Interviewer: The target is the phage XkdN-like protein, with this sequence: MSALEQFLLSGEFEDQQQEIEVRLSDRFKFPFKVRALTQEENKTIRKSCQRTTIDKKTRQKVTETDTDLYTDRLMVASTVDPNFKSAELQERFGVRDGKAESLLGVMLRSGEYTALMDAVMEVNGYKDDVNDLIEEAKN

The starting design is a 67-residue minibinder: NKELDELKEIIEILQKYIKKLVKELEAVEEEGSPEDKKIDANQEDAQMTLIWLIVKYRQVEIDLANQ

Predicted structure:
């Protein structure tokens, strides 16, 4: 058994998701709390935002991701506090469609939205090198 | 604005790359194969980068409009 396997089986490994706090702006007296998503959770959200159609010209399947919806759903799923699914919060902010994504959009200013996304990316350990992705995309 | 133009170019490159990966994934006949899993992981990584860049682009746009 490898050292990594022994560590994963040990009590030193915490299989619980990481949480961090972020104060988005002075408007909010308390910080927002965000957590990391598992790869499975992220994939499930991504798949829920994809639509497959048949291109009439090529007759091939075309799958497209609704990136705006995916972004909002990631933010909602990663946010532990506040609960964007709260009916009380949705009523307080005038959201009538029952959608957590709508509450996210009406509650936050653009700069606050960006700050929350930065925290979501940080807690997920995302450190992608944009230059590496650009080079791979060109290939 | 130079920063906005650079972000837009990178976003467009990533959008094209993601479309390529999705098309390659649909062409893979064996679901769950090593090839399928690699393409899917690359797509997830590219999607996360794209999301972050779009949020940054919108923030720069708003900052410029407020000047």
């Amino acid at each position: 058994m490898s050292a990594l396997e022994q560590f994963l089986l040990s009590g030193e490994f915490e299989d619980q998701q990481q949480e961090i706090e972020v104060r988005l702006s002075d408007r909010f007296k308390f910080p927002f709390k965000v957590r990391a998503l598992t790869q499975e959770e992220n994939k499930t959200i991504r798949k829920s935002c994809q639509r497959t159609t048949i291109d009439k010209k090529t007759r091939q399947k075309v799958t497209e991701t609704d990136t705006d919806l995916y972004t909002d759903r990631l933010m909602v799923a990663s946010t532990v506090d506040p609960n964007f699914k709260s009916a009380e919060l949705q009523e307080r902010f005038g959201v009538r469609d029952g959608k957590a994504e709508s509450l996210l959009g009406v509650m936050l200013r653009s700069g606050e939205y960006t700050a929350l996304m930065d925290a979501v990316m940080e807690v997920n350990g995302y450190k992608d090198d944009v230059n590496d992705l650009i080079e791979e995309a060109k290939n | 604005n130079k920063e906005l133009d650079e972000l837009k170019e990178i976003i467009e490159i990533l959008q094209k790359y993601i479309k390529k990966l999705v098309k390659e994934l649909e062409a893979v006949e064996e679901e769950g194969s090593p090839e399928d899993k690699k393409i899917d992981a690359n797509q997830e990584d590219a999607q996360m980068t794209l999301i972050w860049l779009i949020v940054k682009y919108r923030q720069v746009e708003i900052d410029l409009a407020n000047q």

Where do they meet?

Designer: The binder's second helix lies along a largely hydrophobic patch formed by target Y70, L74, M117, M121 and Y126, bordered by the charged K43, R46, D68 and D118. Its first helix reaches a target strand near T63 and a loop around I134 and A137. All the structures and outcomes here are computed predictions, untested by experiment.

Interviewer: With the starting design as parent, what does Q59->G do?

Designer: Binder Q59, in the second helix, hydrogen-bonds to target T114 and the backbone of G111. The change is predicted to be neutral, and the parent stays. Glycine makes no lasting contact, but binder D45 gains a hydrogen bond to target Y126 and binder W52 meets target K127, which may offset the loss.

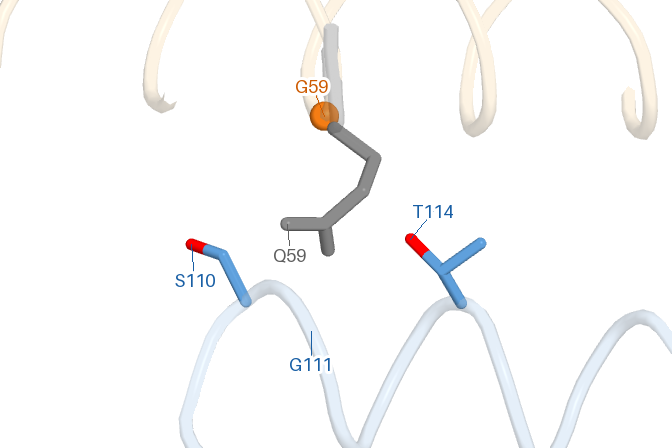
Q59->G near target S110, G111 and T114, with the old side chain in gray, the new residue in orange and target residues in blue. These views use one predicted model apiece and draw its polar contacts as dashes; the text counts only contacts that most of the models share.

Interviewer: What about its neighbor, with R58->N?

Designer: Binder R58 forms a salt bridge with target D68. This design is expected to be a weaker binder, and it has no reliable placement on the target. Asparagine is shorter and uncharged, so it probably cannot replace that pairing.

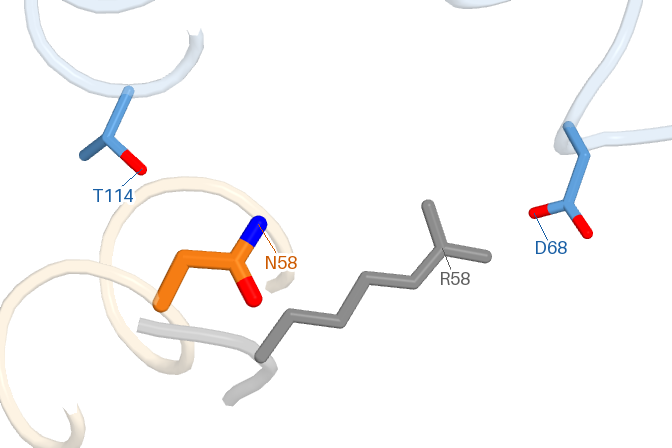
R58->N beside target D68 and T114.

Interviewer: How does Y17->I fare in the first helix?

Designer: Binder Y17 rests against target E136 and A137 and hydrogen-bonds to E136. Computed binding goes down. The new contacts are uncertain, but isoleucine lacks both the broad ring and the hydroxyl, either of which may help hold this loop.

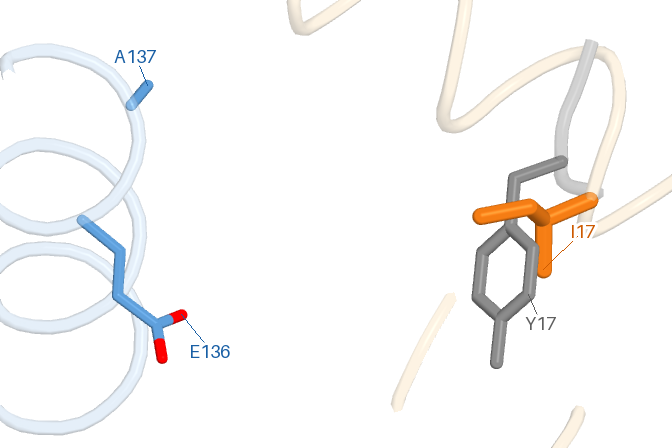
Y17->I with target E136 and A137.

Interviewer: And R58->A?

Designer: This again replaces the binder arginine paired with target D68. It is predicted to be deleterious, with no dependable bound arrangement. Alanine suits a helix well, so the missing charge and reach are a likelier cause than a disturbed helix.

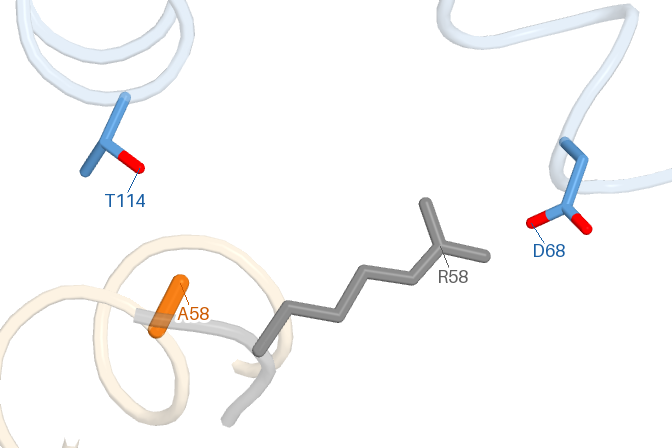
R58->A near target D68 and T114.

Interviewer: What happens with D40->W?

Designer: Binder D40, early in the second helix, makes salt bridges with target K43 and R46. The change is predicted to be damaging, and the binder's position becomes unclear. A bulky indole may be hard to fit among those long, basic side chains.

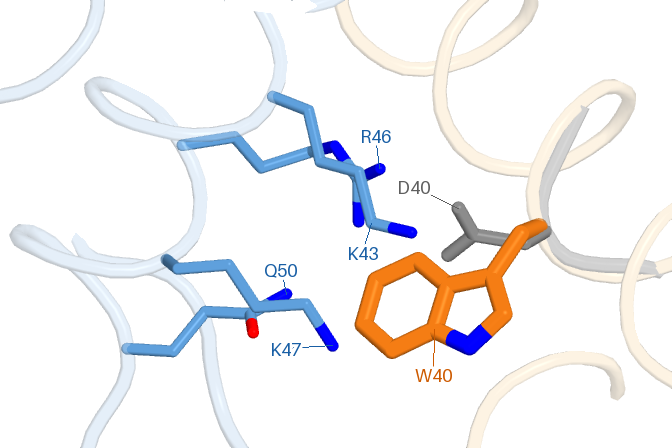
D40->W laid onto the parent's pose, with target K43, R46, K47 and Q50.

Interviewer: One turn along, what does Q43->L do?

Designer: Binder Q43 hydrogen-bonds to target Q50. Computed binding goes down, and no trustworthy picture of the complex emerges. Leucine's side chain cannot form hydrogen bonds, which plausibly makes it a poor match for this polar edge.

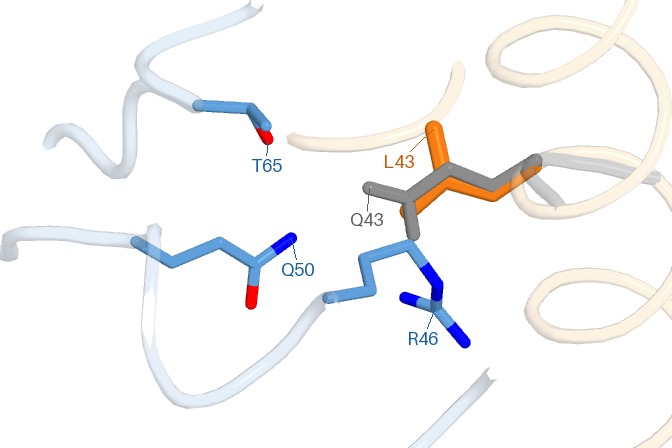
Q43->L superimposed on the parent's pose, with target R46, Q50 and T65.

Interviewer: What about reversing a charge with D40->K?

Designer: The parent still has its aspartate paired with target K43 and R46. The lysine design is expected to be a weaker binder. Its contacts cannot be assigned with confidence, but repulsion from those positive target residues is a reasonable inference.

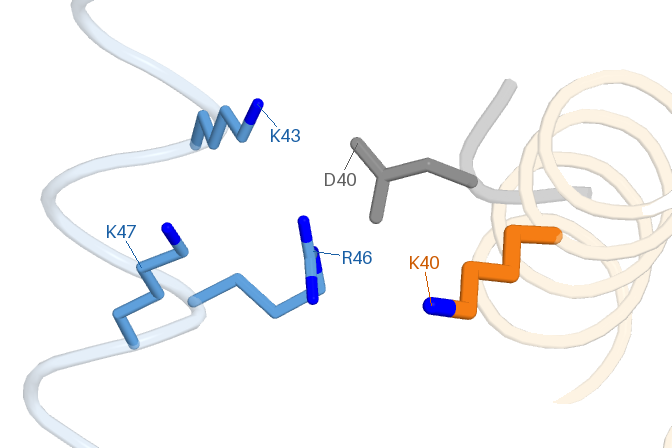
D40->K beside target K43, R46 and K47.

Interviewer: How does E44->N compare?

Designer: Binder E44, in the second helix, hydrogen-bonds to target Q39 and N42 and lies against the latter. Computed binding goes up sharply, and this design becomes the parent. The asparagine still touches target N42 and hydrogen-bonds to Q39, now also bonding to the Q39 backbone and R46. Nearby, binder D40 and Q43 settle against target K43 and R46 respectively, and binder D45 bonds to target Y126. The shorter amide probably lets this stretch of helix sit more snugly.

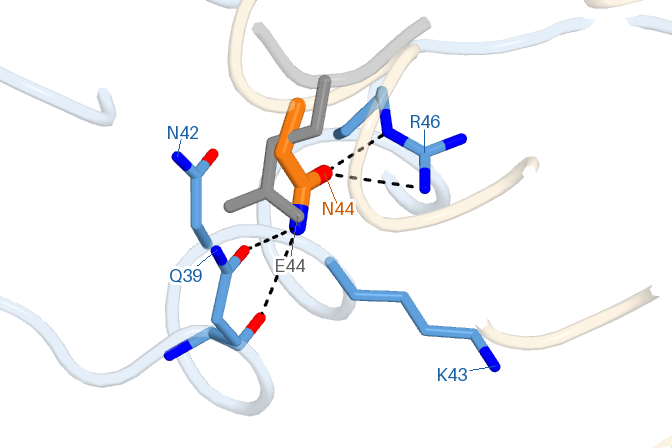
E44->N among target Q39, N42, K43 and R46.

Interviewer: On that parent, what does W52->Y do?

Designer: Binder W52, midway along the second helix, hydrogen-bonds to target D118 and contacts M121, Y126, K127 and V130. The change is predicted to be strongly deleterious. Of those partners tyrosine keeps only M121. Binder Q47 also loses target R46, though binder N44 gains packing against target Q39. In this parent, the smaller ring apparently cannot cover the same surface.

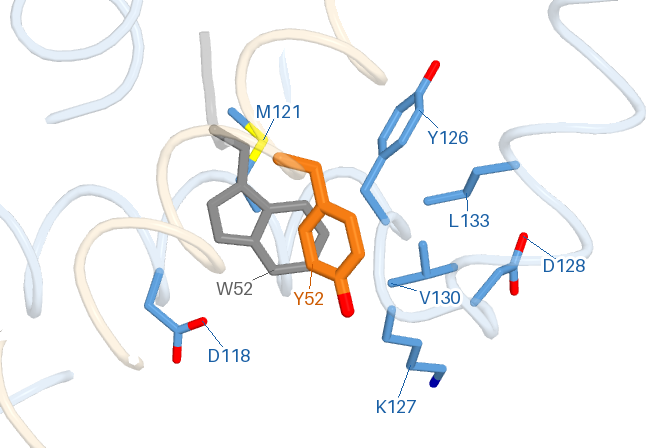
W52->Y with target D118, M121, Y126, K127, D128, V130 and L133.

Interviewer: And R58->H?

Designer: Binder R58 retains its salt bridge to target D68 in this parent. The histidine design is expected to be a much weaker binder. Histidine finds no consistent partner, and hydrogen bonds disappear between binder N44 and the target Q39 backbone and between binder W52 and target D118. Short and mostly uncharged, it probably gives up an anchor that steadies the whole helix.

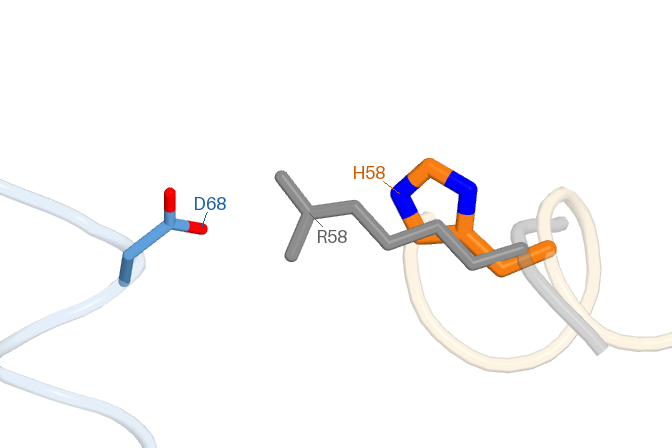
R58->H near target D68.

Interviewer: What comes of I10->K?

Designer: Binder I10, in the first helix, leans on target I134. The change is predicted to be beneficial and is carried forward alongside E44->N. Lysine still touches target I134, and binder L14 now does too, while binder I51 loses target M121. Lysine's carbon chain may preserve the packing while its charge faces water, though the contacts do not clearly explain the gain.

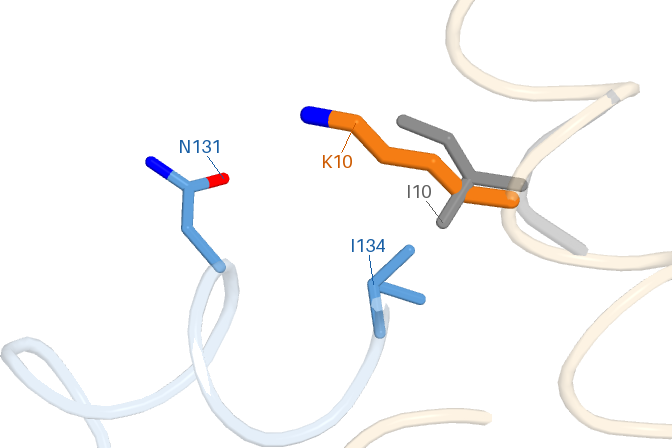
I10->K beside target N131 and I134.

Interviewer: What does I51->D do in the second helix?

Designer: Binder I51 sits against target Y70, T71 and M117. Computed binding goes down steeply, leaving no well-defined complex. The likely cost is burying a negative charge on a largely nonpolar surface with nothing to balance it.

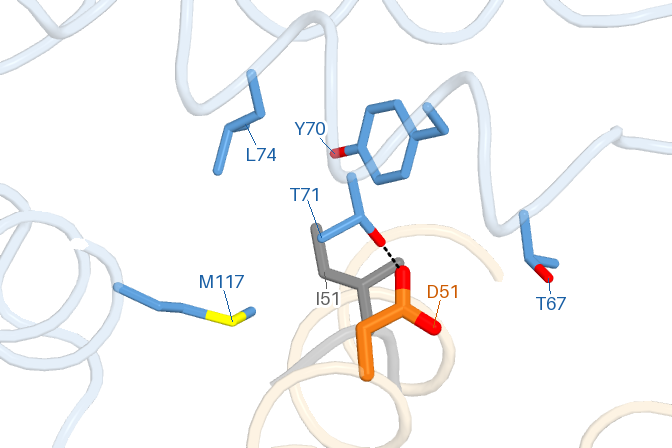
I51->D among target T67, Y70, T71, L74 and M117.

Interviewer: And I51->S at the same position?

Designer: It replaces the same isoleucine against target Y70, T71 and M117. This change is predicted to be advantageous, and the design becomes the parent. Serine keeps contact with Y70 and T71 and adds a hydrogen bond to T71. Binder Q47 gains a bond to target T67, the binder D40 backbone bonds to target R46, and binder Y17 meets target K138. Some contacts go, including binder Q43's bond to target Q50 and binder K10's packing with target I134. A small, neutral hydroxyl seems to suit the threonine without the cost of a buried charge.

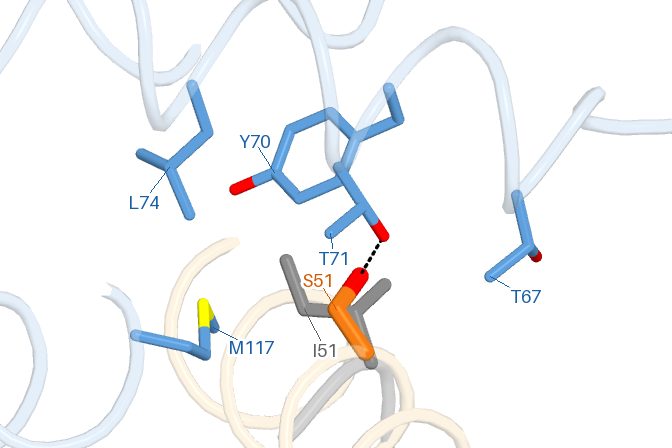
I51->S with target T67, Y70, T71, L74 and M117.

Interviewer: With serine in place, how does D40->L fare?

Designer: Binder D40 has its salt bridges to target K43 and R46, lies against K43 and bonds to R46 through its own backbone. The change is predicted to be tolerated, and the parent stays. Leucine loses the salt bridges but keeps the packing and backbone bond, while some first-helix contacts with target K61 and T63 lapse. The negative charge therefore looks dispensable here. Tryptophan and lysine may have suffered from bulk and repulsion, although they were in a different parent.

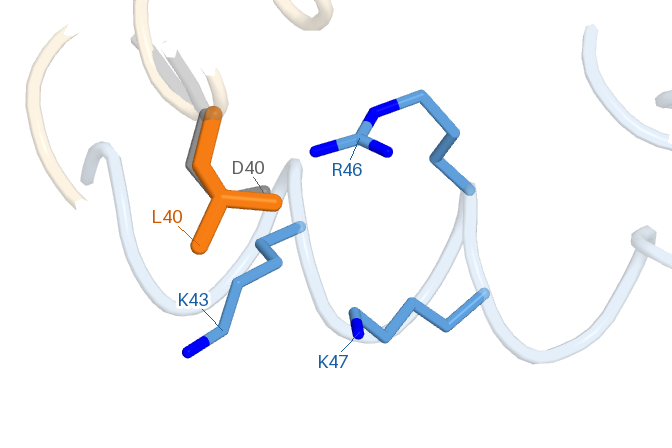
D40->L near target K43, R46 and K47.

Interviewer: What does W52->Y do in this parent?

Designer: Binder W52 now contacts target M117, M121 and V130 and hydrogen-bonds to D118. Computed binding is about unchanged, so tryptophan stays. This time tyrosine preserves all those contacts, including the hydrogen bond. The parent has since acquired I10->K/I51->S, and the smaller neighbor at 51 might let the ring settle differently, but no design separates the two changes' roles in this tolerance.

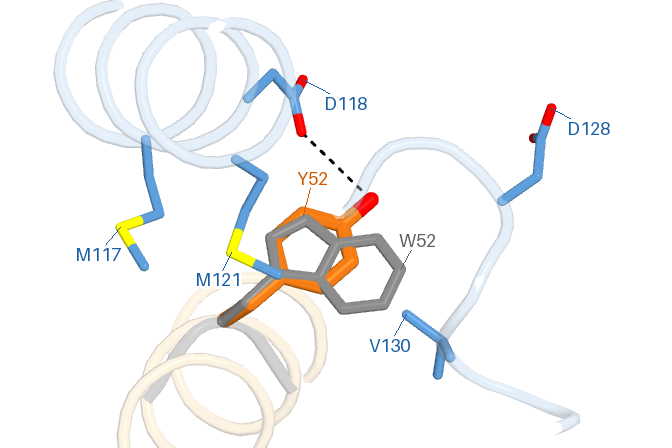
W52->Y beside target M117, D118, M121, D128 and V130.

Interviewer: What about K56->N, one turn further on?

Designer: Binder K56 forms a salt bridge with target D118. The change is predicted to be neutral and is not kept. Asparagine only grazes target T114 and D118, and binder E26 loses contact with target K61. The salt bridge probably adds little, perhaps because binder W52 also engages D118.

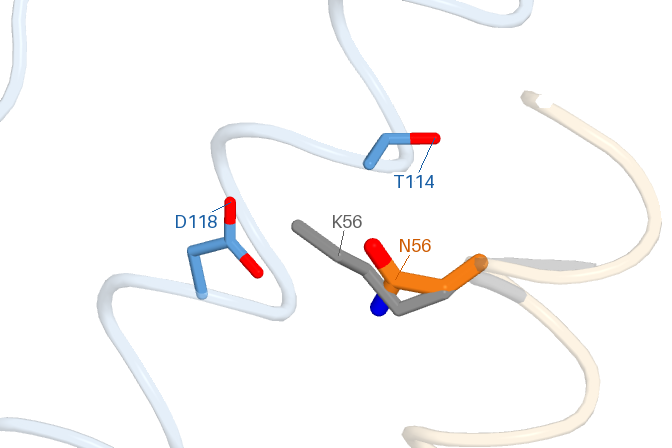
K56->N with target T114 and D118.

Interviewer: Back in the first helix, what does L14->G do?

Designer: Binder L14 rests on target L133. Computed binding holds roughly level, and the parent is retained. Glycine has no persistent contact, and packing by binder Y17, D45 and Q47 is reduced. However, binder T49 picks up target L133 and binder I13 meets target I134, which may compensate.

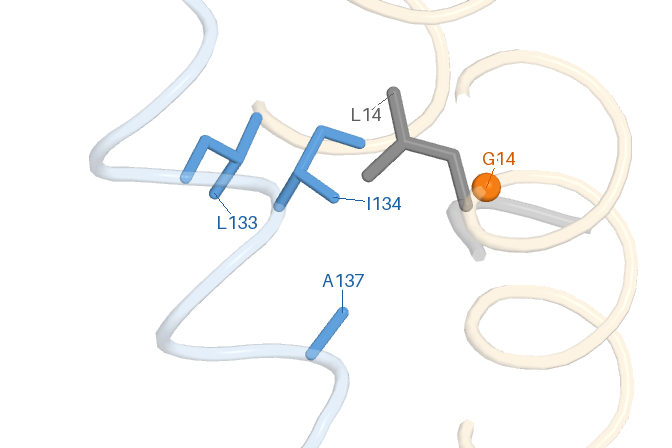
L14->G near target L133, I134 and A137.

Interviewer: And K56->D?

Designer: This reverses the charge of the binder lysine paired with target D118. It is predicted to be tolerated, without displacing the parent. Aspartate makes no stable contact, binder Q59 loses its hydrogen bond to target S110, and first-helix contacts reshuffle. As with asparagine, the result suggests that this position contributes little.

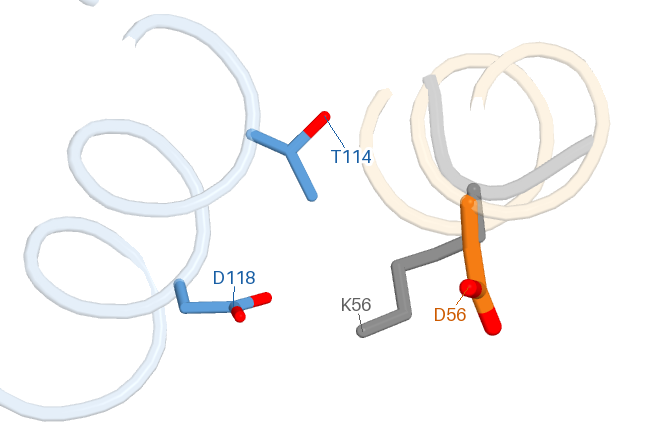
K56->D beside target T114 and D118.

Interviewer: Which design comes out best overall?

Designer: The one carrying I10->K/E44->N/I51->S, which is expected to be a much stronger binder than the start and has a confidently predicted interface. Its sequence is: NKELDELKEKIEILQKYIKKLVKELEAVEEEGSPEDKKIDANQNDAQMTLSWLIVKYRQVEIDLANQ

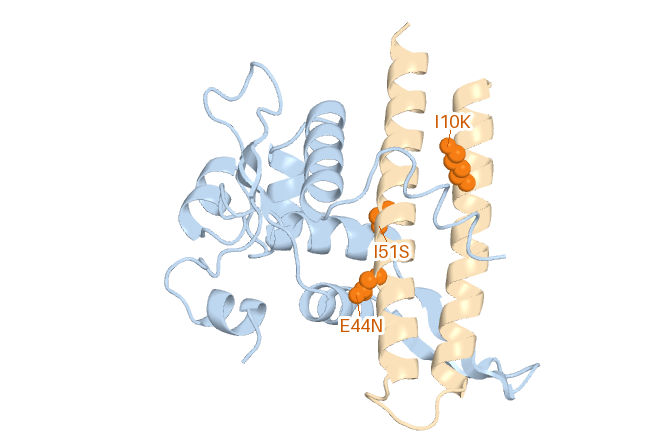
The whole final complex, with the target in pale blue, the binder in pale orange and the side chains of I10->K/E44->N/I51->S as orange spheres.

Interviewer: So what does this target want from a binder?

Designer: The predictions favor a helix with a hydrophobic center and well-fitted polar groups around it. Binder M48, W52 and V55 cover the target surface around Y70, M117 and M121, although M48 and V55 are never varied here. Tryptophan is the safer ring at 52, since tyrosine matches it in only one of two parents.

Around that center, they favor asparagine at binder 44 for target Q39 and R46, a small hydroxyl at 51 for target T71, and arginine at 58 for target D68. Glutamine is preferred to leucine at binder 43. Facing the target loop, lysine at binder 10 and tyrosine at 17 each do better than isoleucine.

They argue against replacing binder R58 with a shorter, neutral residue, putting a negative charge at 51, or placing a very bulky or positive side chain at 40. Binder positions 14, 56 and 59 accept the substitutions examined. A modelled contact alone is thus a poor guide to importance: binder K56 and R58 both form salt bridges, yet only replacing R58 lowers computed binding.